# Designing a minibinder for an SLT-domain transglycosylase

A glutamate, its negative charge next door to a valine, marks this site on a transglycosylase SLT domain-containing protein from Betaproteobacteria. The binder is a helical chain of 68 residues. All structures and binding effects here are computed estimates that only experiments could confirm.

Target: MKLAHFLIIGAAMTTALPTLAAPSHQINTVGMTQPRFNDLAAQCTNAVHPNTLQAVARVESGFNPYAIGVVRGSLKRQPRTLAEAVATAKSLHAQGKNFSMGLMQVNRYNLAAYGLNYETVFEPCKNINAGAKILKSCFDRAGGNGQAA

Starting binder: SIYRAIFEEMSEDELEEHKEVLKVFIKAMEKNGEPVPDDEENEANADRYQRLKSIYDAIEEYLKEKEE

Predicted starting complex, target first:
Amino acid sequence: MKLAHFLIIGAAMTTALPTLAAPSHQINTVGMTQPRFNDLAAQCTNAVHPNTLQAVARVESGFNPYAIGVVRGSLKRQPRTLAEAVATAKSLHAQGKNFSMGLMQVNRYNLAAYGLNYETVFEPCKNINAGAKILKSCFDRAGGNGQAA
Amino acid sequence: SIYRAIFEEMSEDELEEHKEVLKVFIKAMEKNGEPVPDDEENEANADRYQRLKSIYDAIEEYLKEKEE
């Protein structure tokens, strides 16, 4: 049953629905578009080029500003709102879990160093700014001046 | 497998480009020698390295399947 049906769905009905498609929402993510992410990246930081940031964000969060990645685990469903994301992060903290948050997957252990907390880490601009600095810090340590990145 | 849905939305050229971006960070993290005596920054660095390496390897495997 499953095997034959995905190939057939390419019919006109599927093409008629993409803009309203519930199927995109079945993965429980309302990510932003790549052009919107690139605009935010350019506005929110100059530490790393926006093209580099979008490549990382696409594969880490799928451009979902509320994404939470749990180390050696997974959530049954990704948060869809800020309130849900904050509540989820606080719950994971109380459980002693290691996890990363938002567009750039800022790790819980980086929050204090970058002036963030569970309420602010999911804000797109703040997340991108911190994520870019974390990546730049990685290059600075590797090359001693950040030029090698 | 987790990343497969994302990869299926990307062209092979896009996947190669993203793989090269990940490689830059992976190489930098490896050069850093990440291990600093047990602290919270090491936990964050180790998590990012393992995640990026896992994604890189998954892209490689996906592209290899397409070439066959």

The binder's second helix lies along target T52, A55 and F139, while its third faces that glutamate, E60, and target V71 and Y109. Each mutant is built from and compared with the current lead, the best binder so far. Mutations always refer to the binder.

## Mutant 1

Q: What does H18D+V21A do to the starting binder?

A: Predicted affinity increases, and this becomes the current lead. D18 keeps the histidine's contact with target A55 and adds a salt bridge to target R58. The smaller A21 leaves target A55 but stays against target T52, and the binder shifts. The charge pair plausibly helps, though neither mutation is tested alone.

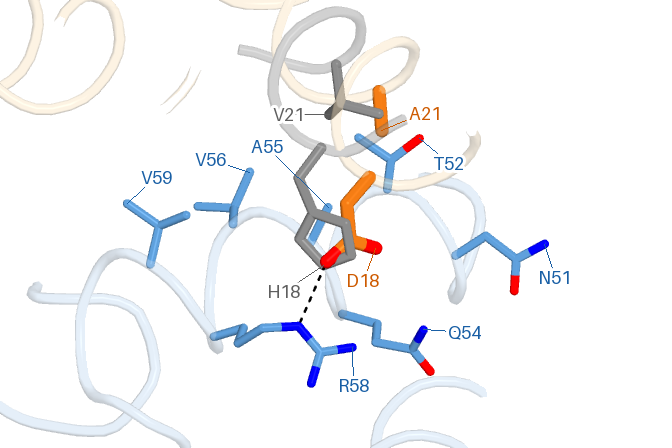
H18D+V21A near target T52, A55 and R58, with old side chains gray, new ones orange and target residues blue. The close-ups each come from a single predicted structure, whose polar contacts are dashed; the text follows the consensus of the predictions, so the two can differ.

## Mutant 2

Q: How does E41A+E43P fare?

A: It underperforms badly in silico and is dropped. E41 only grazed target N110, but E43 had a salt bridge to target R72. P43 loses that bridge and meets target Y109 as the binder moves. Proline may also strain the third helix.

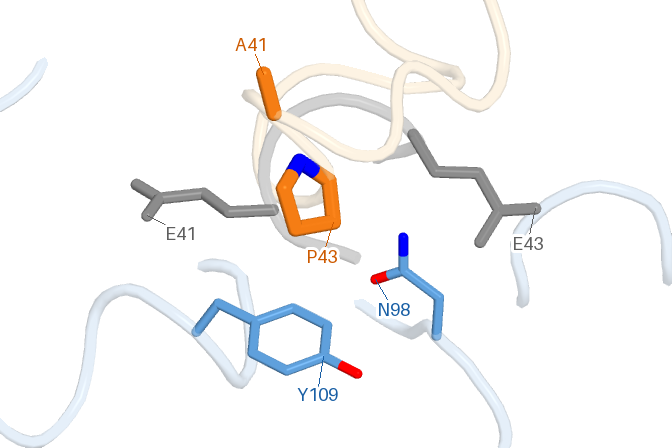
E41A+E43P near target N98 and Y109, with the old binder laid onto the new pose.

## Mutant 3

Q: What follows from M10Q+A28W?

A: The pair is predicted to impair binding severely and is discarded. M10 rested against target R58, and A28 against target F139. Tryptophan may not fit where alanine did, but the mutant cannot be placed reliably, so its contacts are unknown.

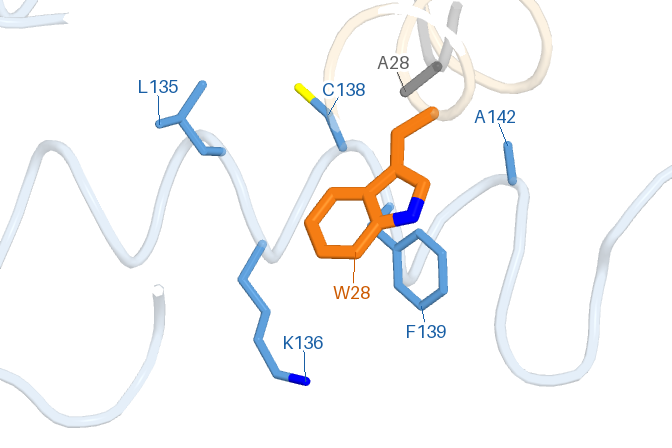
A28W near target C138, F139 and A142.

## Mutant 4

Q: What is the effect of I6Y+E43W?

A: Predicted affinity decreases sharply, so the current lead stays. Where I6 only brushed target R58, Y6 hydrogen-bonds to target Q34, N51 and R58. W43, however, gives up the glutamate's links to target R72 and N98, and the binder shifts. Those losses may outweigh the gains.

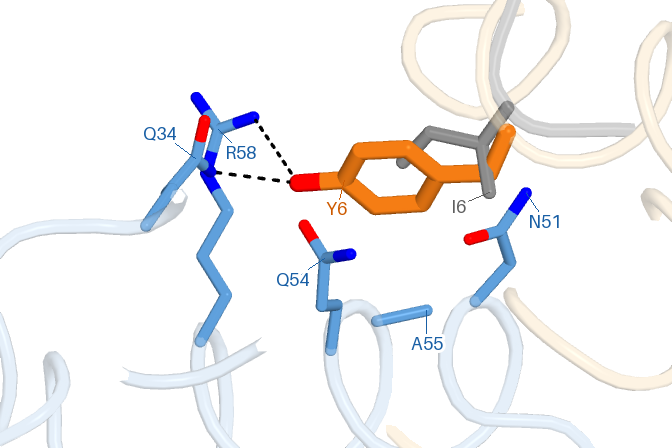
I6Y near target Q34, N51 and R58, with the old binder laid onto the new pose.

## Mutant 5

Q: How does the complex respond to E40P+R48S?

A: This is predicted to destabilize the complex greatly and is not kept. E40 touched target N98 and Y109, while R48 formed a salt bridge with target E60 and bonded to the backbone of target M104 and Q105. No dependable model of the mutant complex emerges, and either mutation could be responsible.

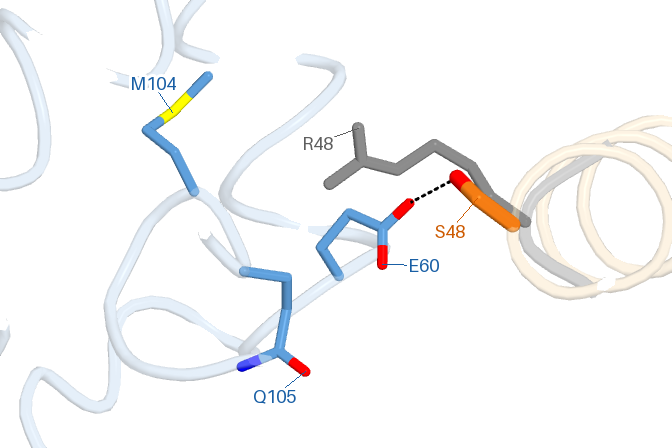
R48S near target E60, M104 and Q105.

## Mutant 6

Q: What happens with E14Q+V24P?

A: It outperforms the current lead in silico and replaces it. Q14 turns a glancing contact with target Q34 into a hydrogen bond, while P24 mostly withdraws from target F139. Binder E17, E34 and E40 gain polar links to target N51, R141 and Y109, respectively, which may offset the lost packing.

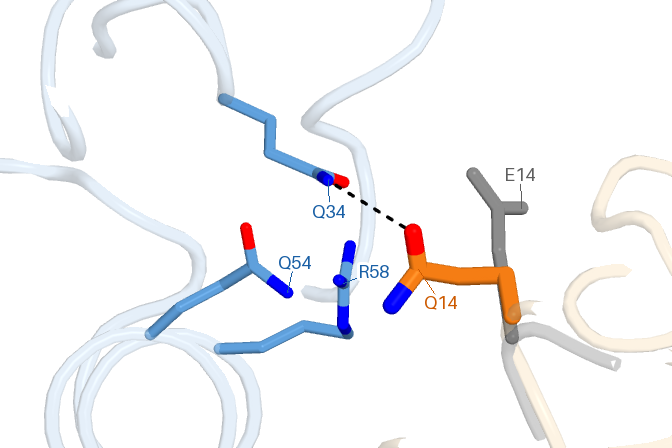
E14Q near target Q34, Q54 and R58.

## Mutant 7

Q: What does A28V do on its own?

A: It is predicted to be highly damaging and is rejected. Valine keeps alanine's contact with target F139 and reaches target A142, but the binder shifts, and its K31 and N32 lose packing against target A142 and R141. The branched side chain probably wedges apart closely fitted surfaces.

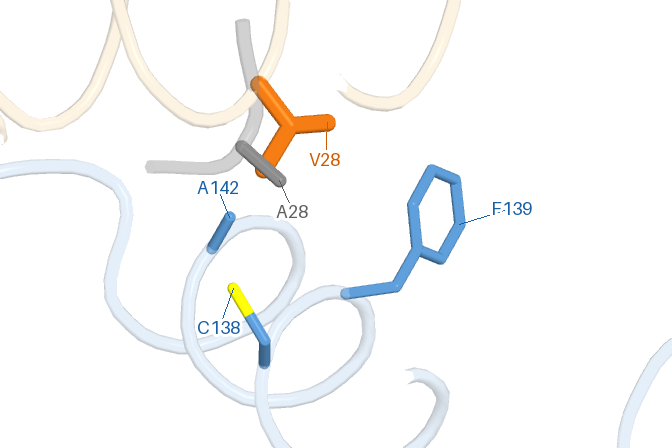
A28V near target C138, F139 and A142.

## Mutant 8

Q: How does Q14I+K31L compare?

A: Predicted affinity decreases, and neither mutation is kept. I14 cannot make glutamine's hydrogen bond to target Q34. L31 still touches target A142 but lacks lysine's bond to its backbone. Binder E17 also loses its bond to target N51, so weaker polar pairing is a reasonable explanation.

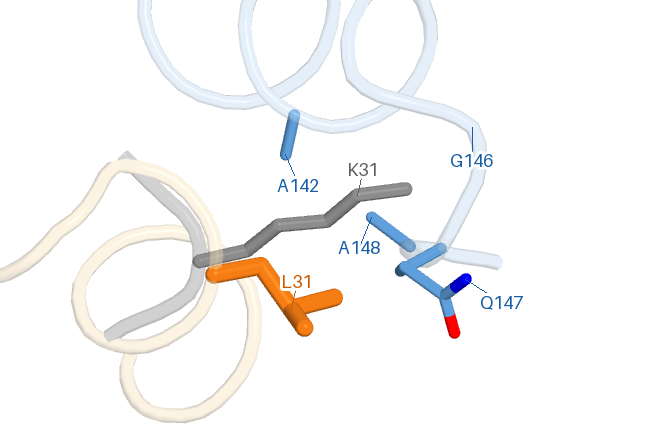
K31L near target A142, G146 and Q147.

## Mutant 9

Q: What comes of M10Q alone?

A: It is predicted to impair binding and is set aside. Methionine lay against target R58, which glutamine hardly reaches. A greasy side chain probably suits arginine's long hydrocarbon stem better. The milder loss here suggests that A28W contributed in mutant 3, although the current lead has since changed.

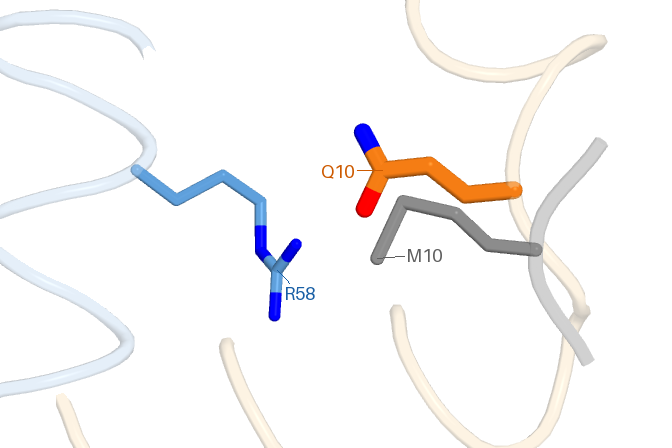
M10Q beside target R58.

## Mutant 10

Q: Where does E40K+D47N leave the design?

A: It is predicted to destabilize the complex strongly, so the current lead stands. K40 still touches target N98 and Y109 but loses glutamate's hydrogen bond to that tyrosine. N47 loosens aspartate's contact with target V71. Both mutations remove negative charge, which may be costly near target R72.

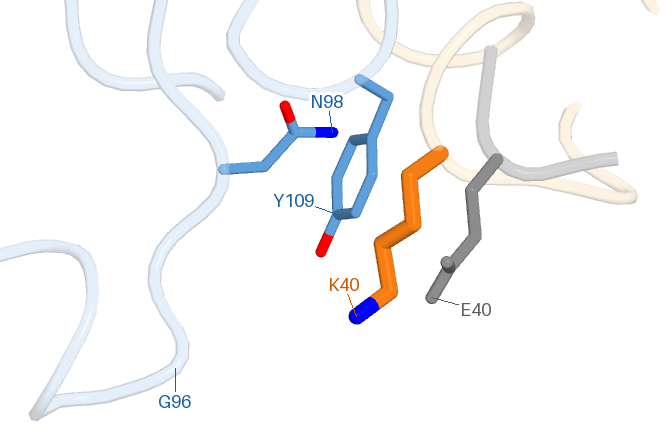
E40K near target G96, N98 and Y109.

## Mutant 11

Q: What is the result of I55Y?

A: Tyrosine is predicted to improve binding and is carried forward. Isoleucine touched target L20 and V59, whereas Y55 keeps only the valine, and binder E17 settles against target N51. The ring may cover the valine better, but the contacts do not clearly explain the gain.

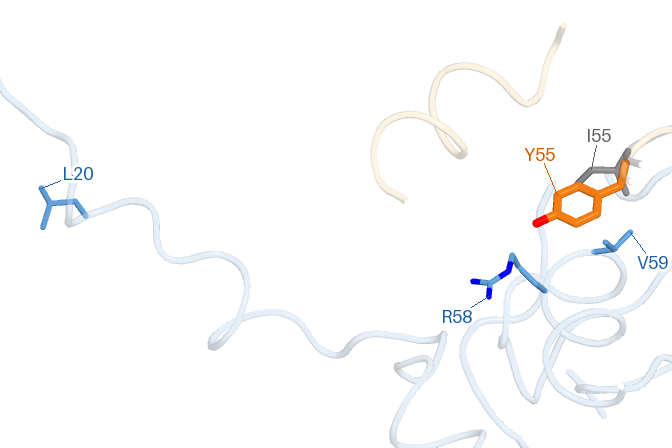
I55Y near target L20, R58 and V59.

## Mutant 12

Q: How does M10W+Y55E perform?

A: Predicted affinity decreases steeply, and the pair is dropped. W10 touches target R58 as methionine did. E55 adds a salt bridge to that arginine but puts a charge where the ring met the nonpolar target V59, possibly a poor trade. Binder E17 also loses hold of target N51.

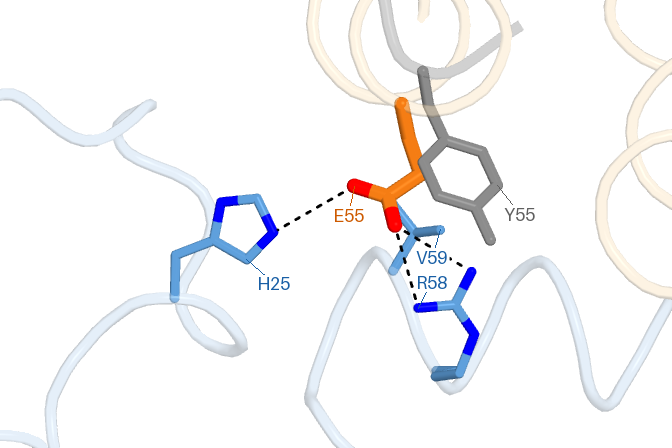
Y55E near target H25, R58 and V59.

## Mutant 13

Q: What does N32L+E41K change?

A: It is predicted to be tolerated, with no clear gain, and is not adopted. L32 loses asparagine's hydrogen bonds to the backbone of target C138 and A142, yet nestles against both and target R141 as the binder shifts. Packing may substitute for the bonds. Binder position 41 stays marginal, skimming target Y109.

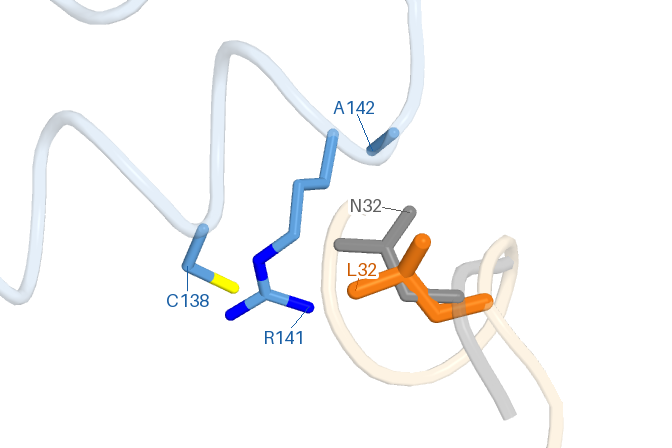
N32L near target C138, R141 and A142, with the old binder laid onto the new pose.

## Mutant 14

Q: What about R51H+L52F?

A: Predicted affinity is about the same, and the current lead remains. H51 replaces arginine's salt bridge to target E60 with a hydrogen bond. F52 extends leucine's contact with target V59 to target V56, E60 and L135, and the binder shifts. The effects could cancel, or both could be small.

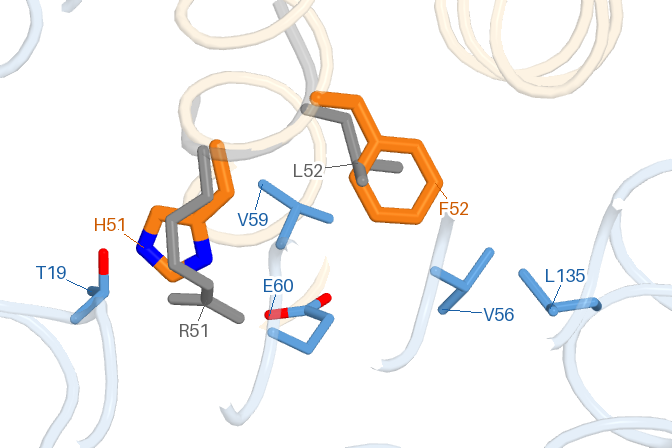
R51H+L52F near target V56, V59, E60 and L135, with the old binder laid onto the new pose.

## Mutant 15

Q: What is the outcome of D18S+N32A?

A: It underperforms in silico and is discarded. S18 loses the salt bridge to target R58 and most contact with target A55. A32 touches only target A142, offering neither asparagine's backbone bonds nor leucine's bulk. Either loss could account for the decline.

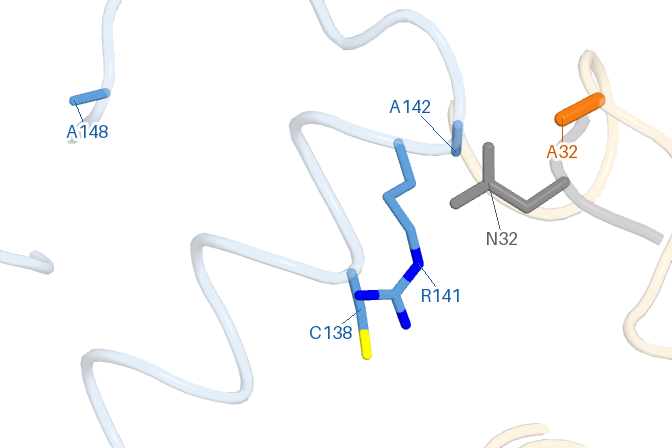
N32A near target C138, R141 and A142.

## Mutant 16

Q: How does E41K+L52F behave?

A: The pair is predicted to be neutral and is left behind. K41 makes no lasting contact, and F52 again spreads across target V56, V59, E60 and L135. The binder shifts, and its R48 loses the bonds to target M104 and Q105. Even with binder R51 intact, the larger ring brings no net benefit.

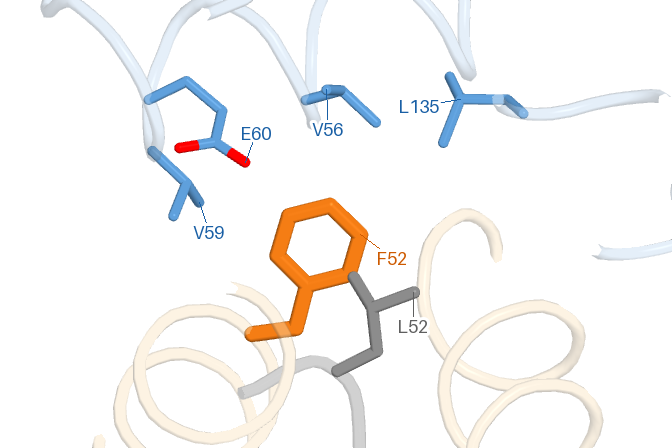
L52F near target V56, V59, E60 and L135.

## Mutant 17

Q: What does F25V+D47E do?

A: It is predicted to be advantageous and becomes the current lead. V25 keeps phenylalanine's contact with target F139 but gives up target L135 and C138. Where D47 only skimmed a target loop, the longer E47 rests against target V71 and hydrogen-bonds to the backbone of target R72. That reach may help, though the two mutations cannot be separated.

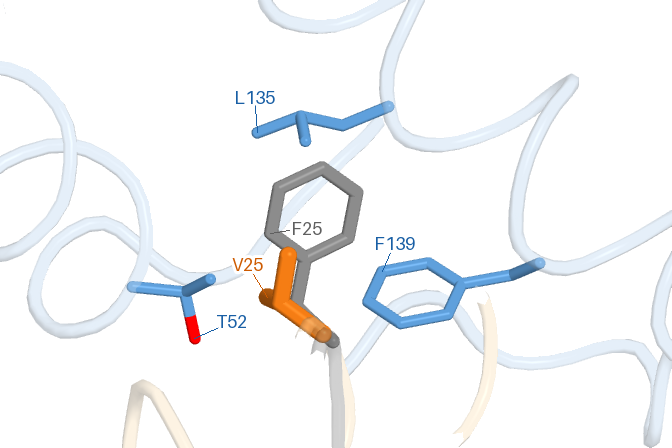
F25V near target T52, L135 and F139, with the old binder laid onto the new pose.

## Mutant 18

Q: What follows from E9Q+R48S?

A: Predicted affinity barely changes, so the current lead is retained. Binder position 9 stays off the target. S48 gives up arginine's bonds to target M104 and Q105 but hydrogen-bonds to target E60. This casts suspicion on E40P in mutant 5, although the surrounding sequence now differs.

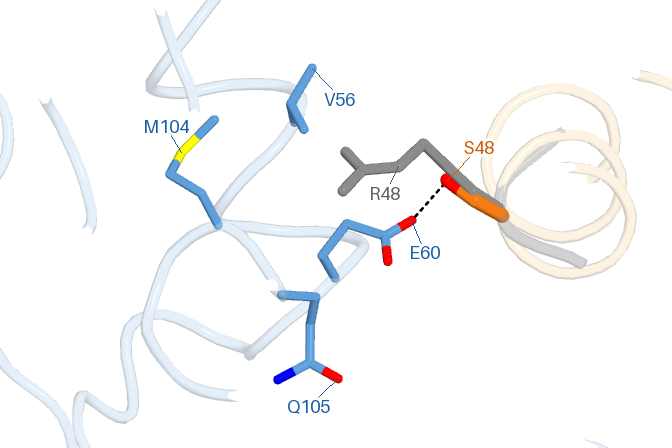
R48S near target E60, M104 and Q105.

## Mutant 19

Q: How does K31R+A44M fare?

A: It performs about equally in silico and is not kept. R31 still touches target A142 but loses lysine's backbone bond, while M44 firms up alanine's faint contact with target N107. Either the changes balance or neither matters much.

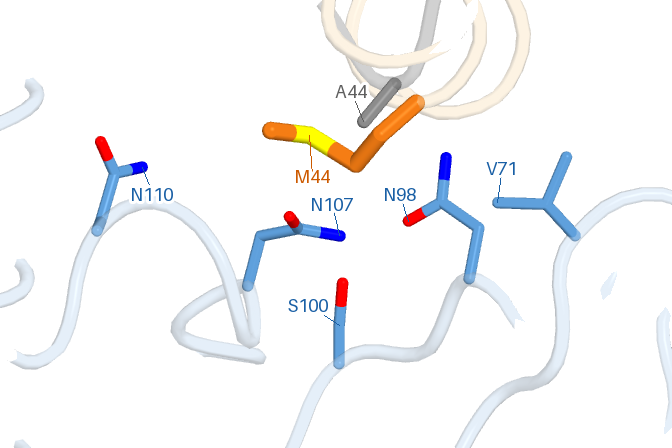
A44M near target V71, N98, S100 and N107.

## The best design

Mutant 17 is the best overall, carrying E14Q+H18D+V21A+V24P+F25V+D47E+I55Y. It far outperforms the starting binder in silico, and its interface is modelled with confidence.

Final binder: SIYRAIFEEMSEDQLEEDKEALKPVIKAMEKNGEPVPDDEENEANAERYQRLKSYYDAIEEYLKEKEE

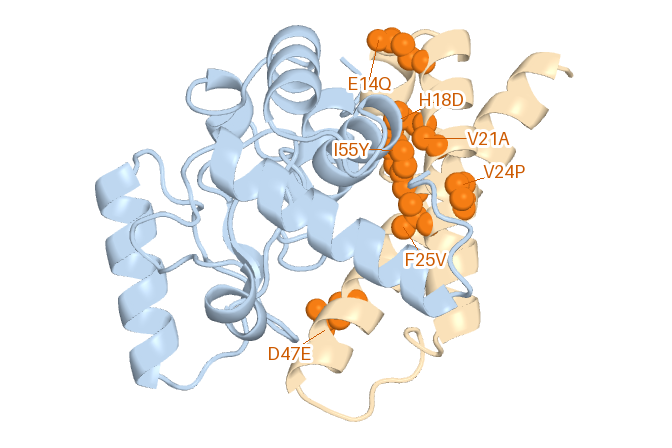
The final complex, with the target pale blue, the binder pale orange and side chains that differ from the start as orange spheres.

## What this target wants

Along the binder's second helix, the predictions favor small side chains: A21 against target T52, and V25 and A28 against target F139. Alanine at 28 has the most direct support. Polar partners flank these, with binder Q14, E17 and D18 meeting target Q34, N51 and R58. Binder N32, or a similarly sized leucine, fits against target C138 and A142.

Along the third helix, they favor glutamates at 40, 43 and 47, facing target Y109, R72 and V71. Target E60 is met by binder R48 and R51, although smaller hydrogen-bonding replacements are tolerated in the pairs tried. Nonpolar contacts complete the interface, with binder L52 and Y55 on target V59 and binder M10 on target R58.

The predictions argue against enlarging binder position 28 or putting glutamine at 10. On the weaker evidence of paired mutations, they also disfavor removing the third helix's acidic contacts, placing proline at 40 or 43, or putting glutamate at 55. Added contacts are worth pursuing only when the rest of the modelled interface holds.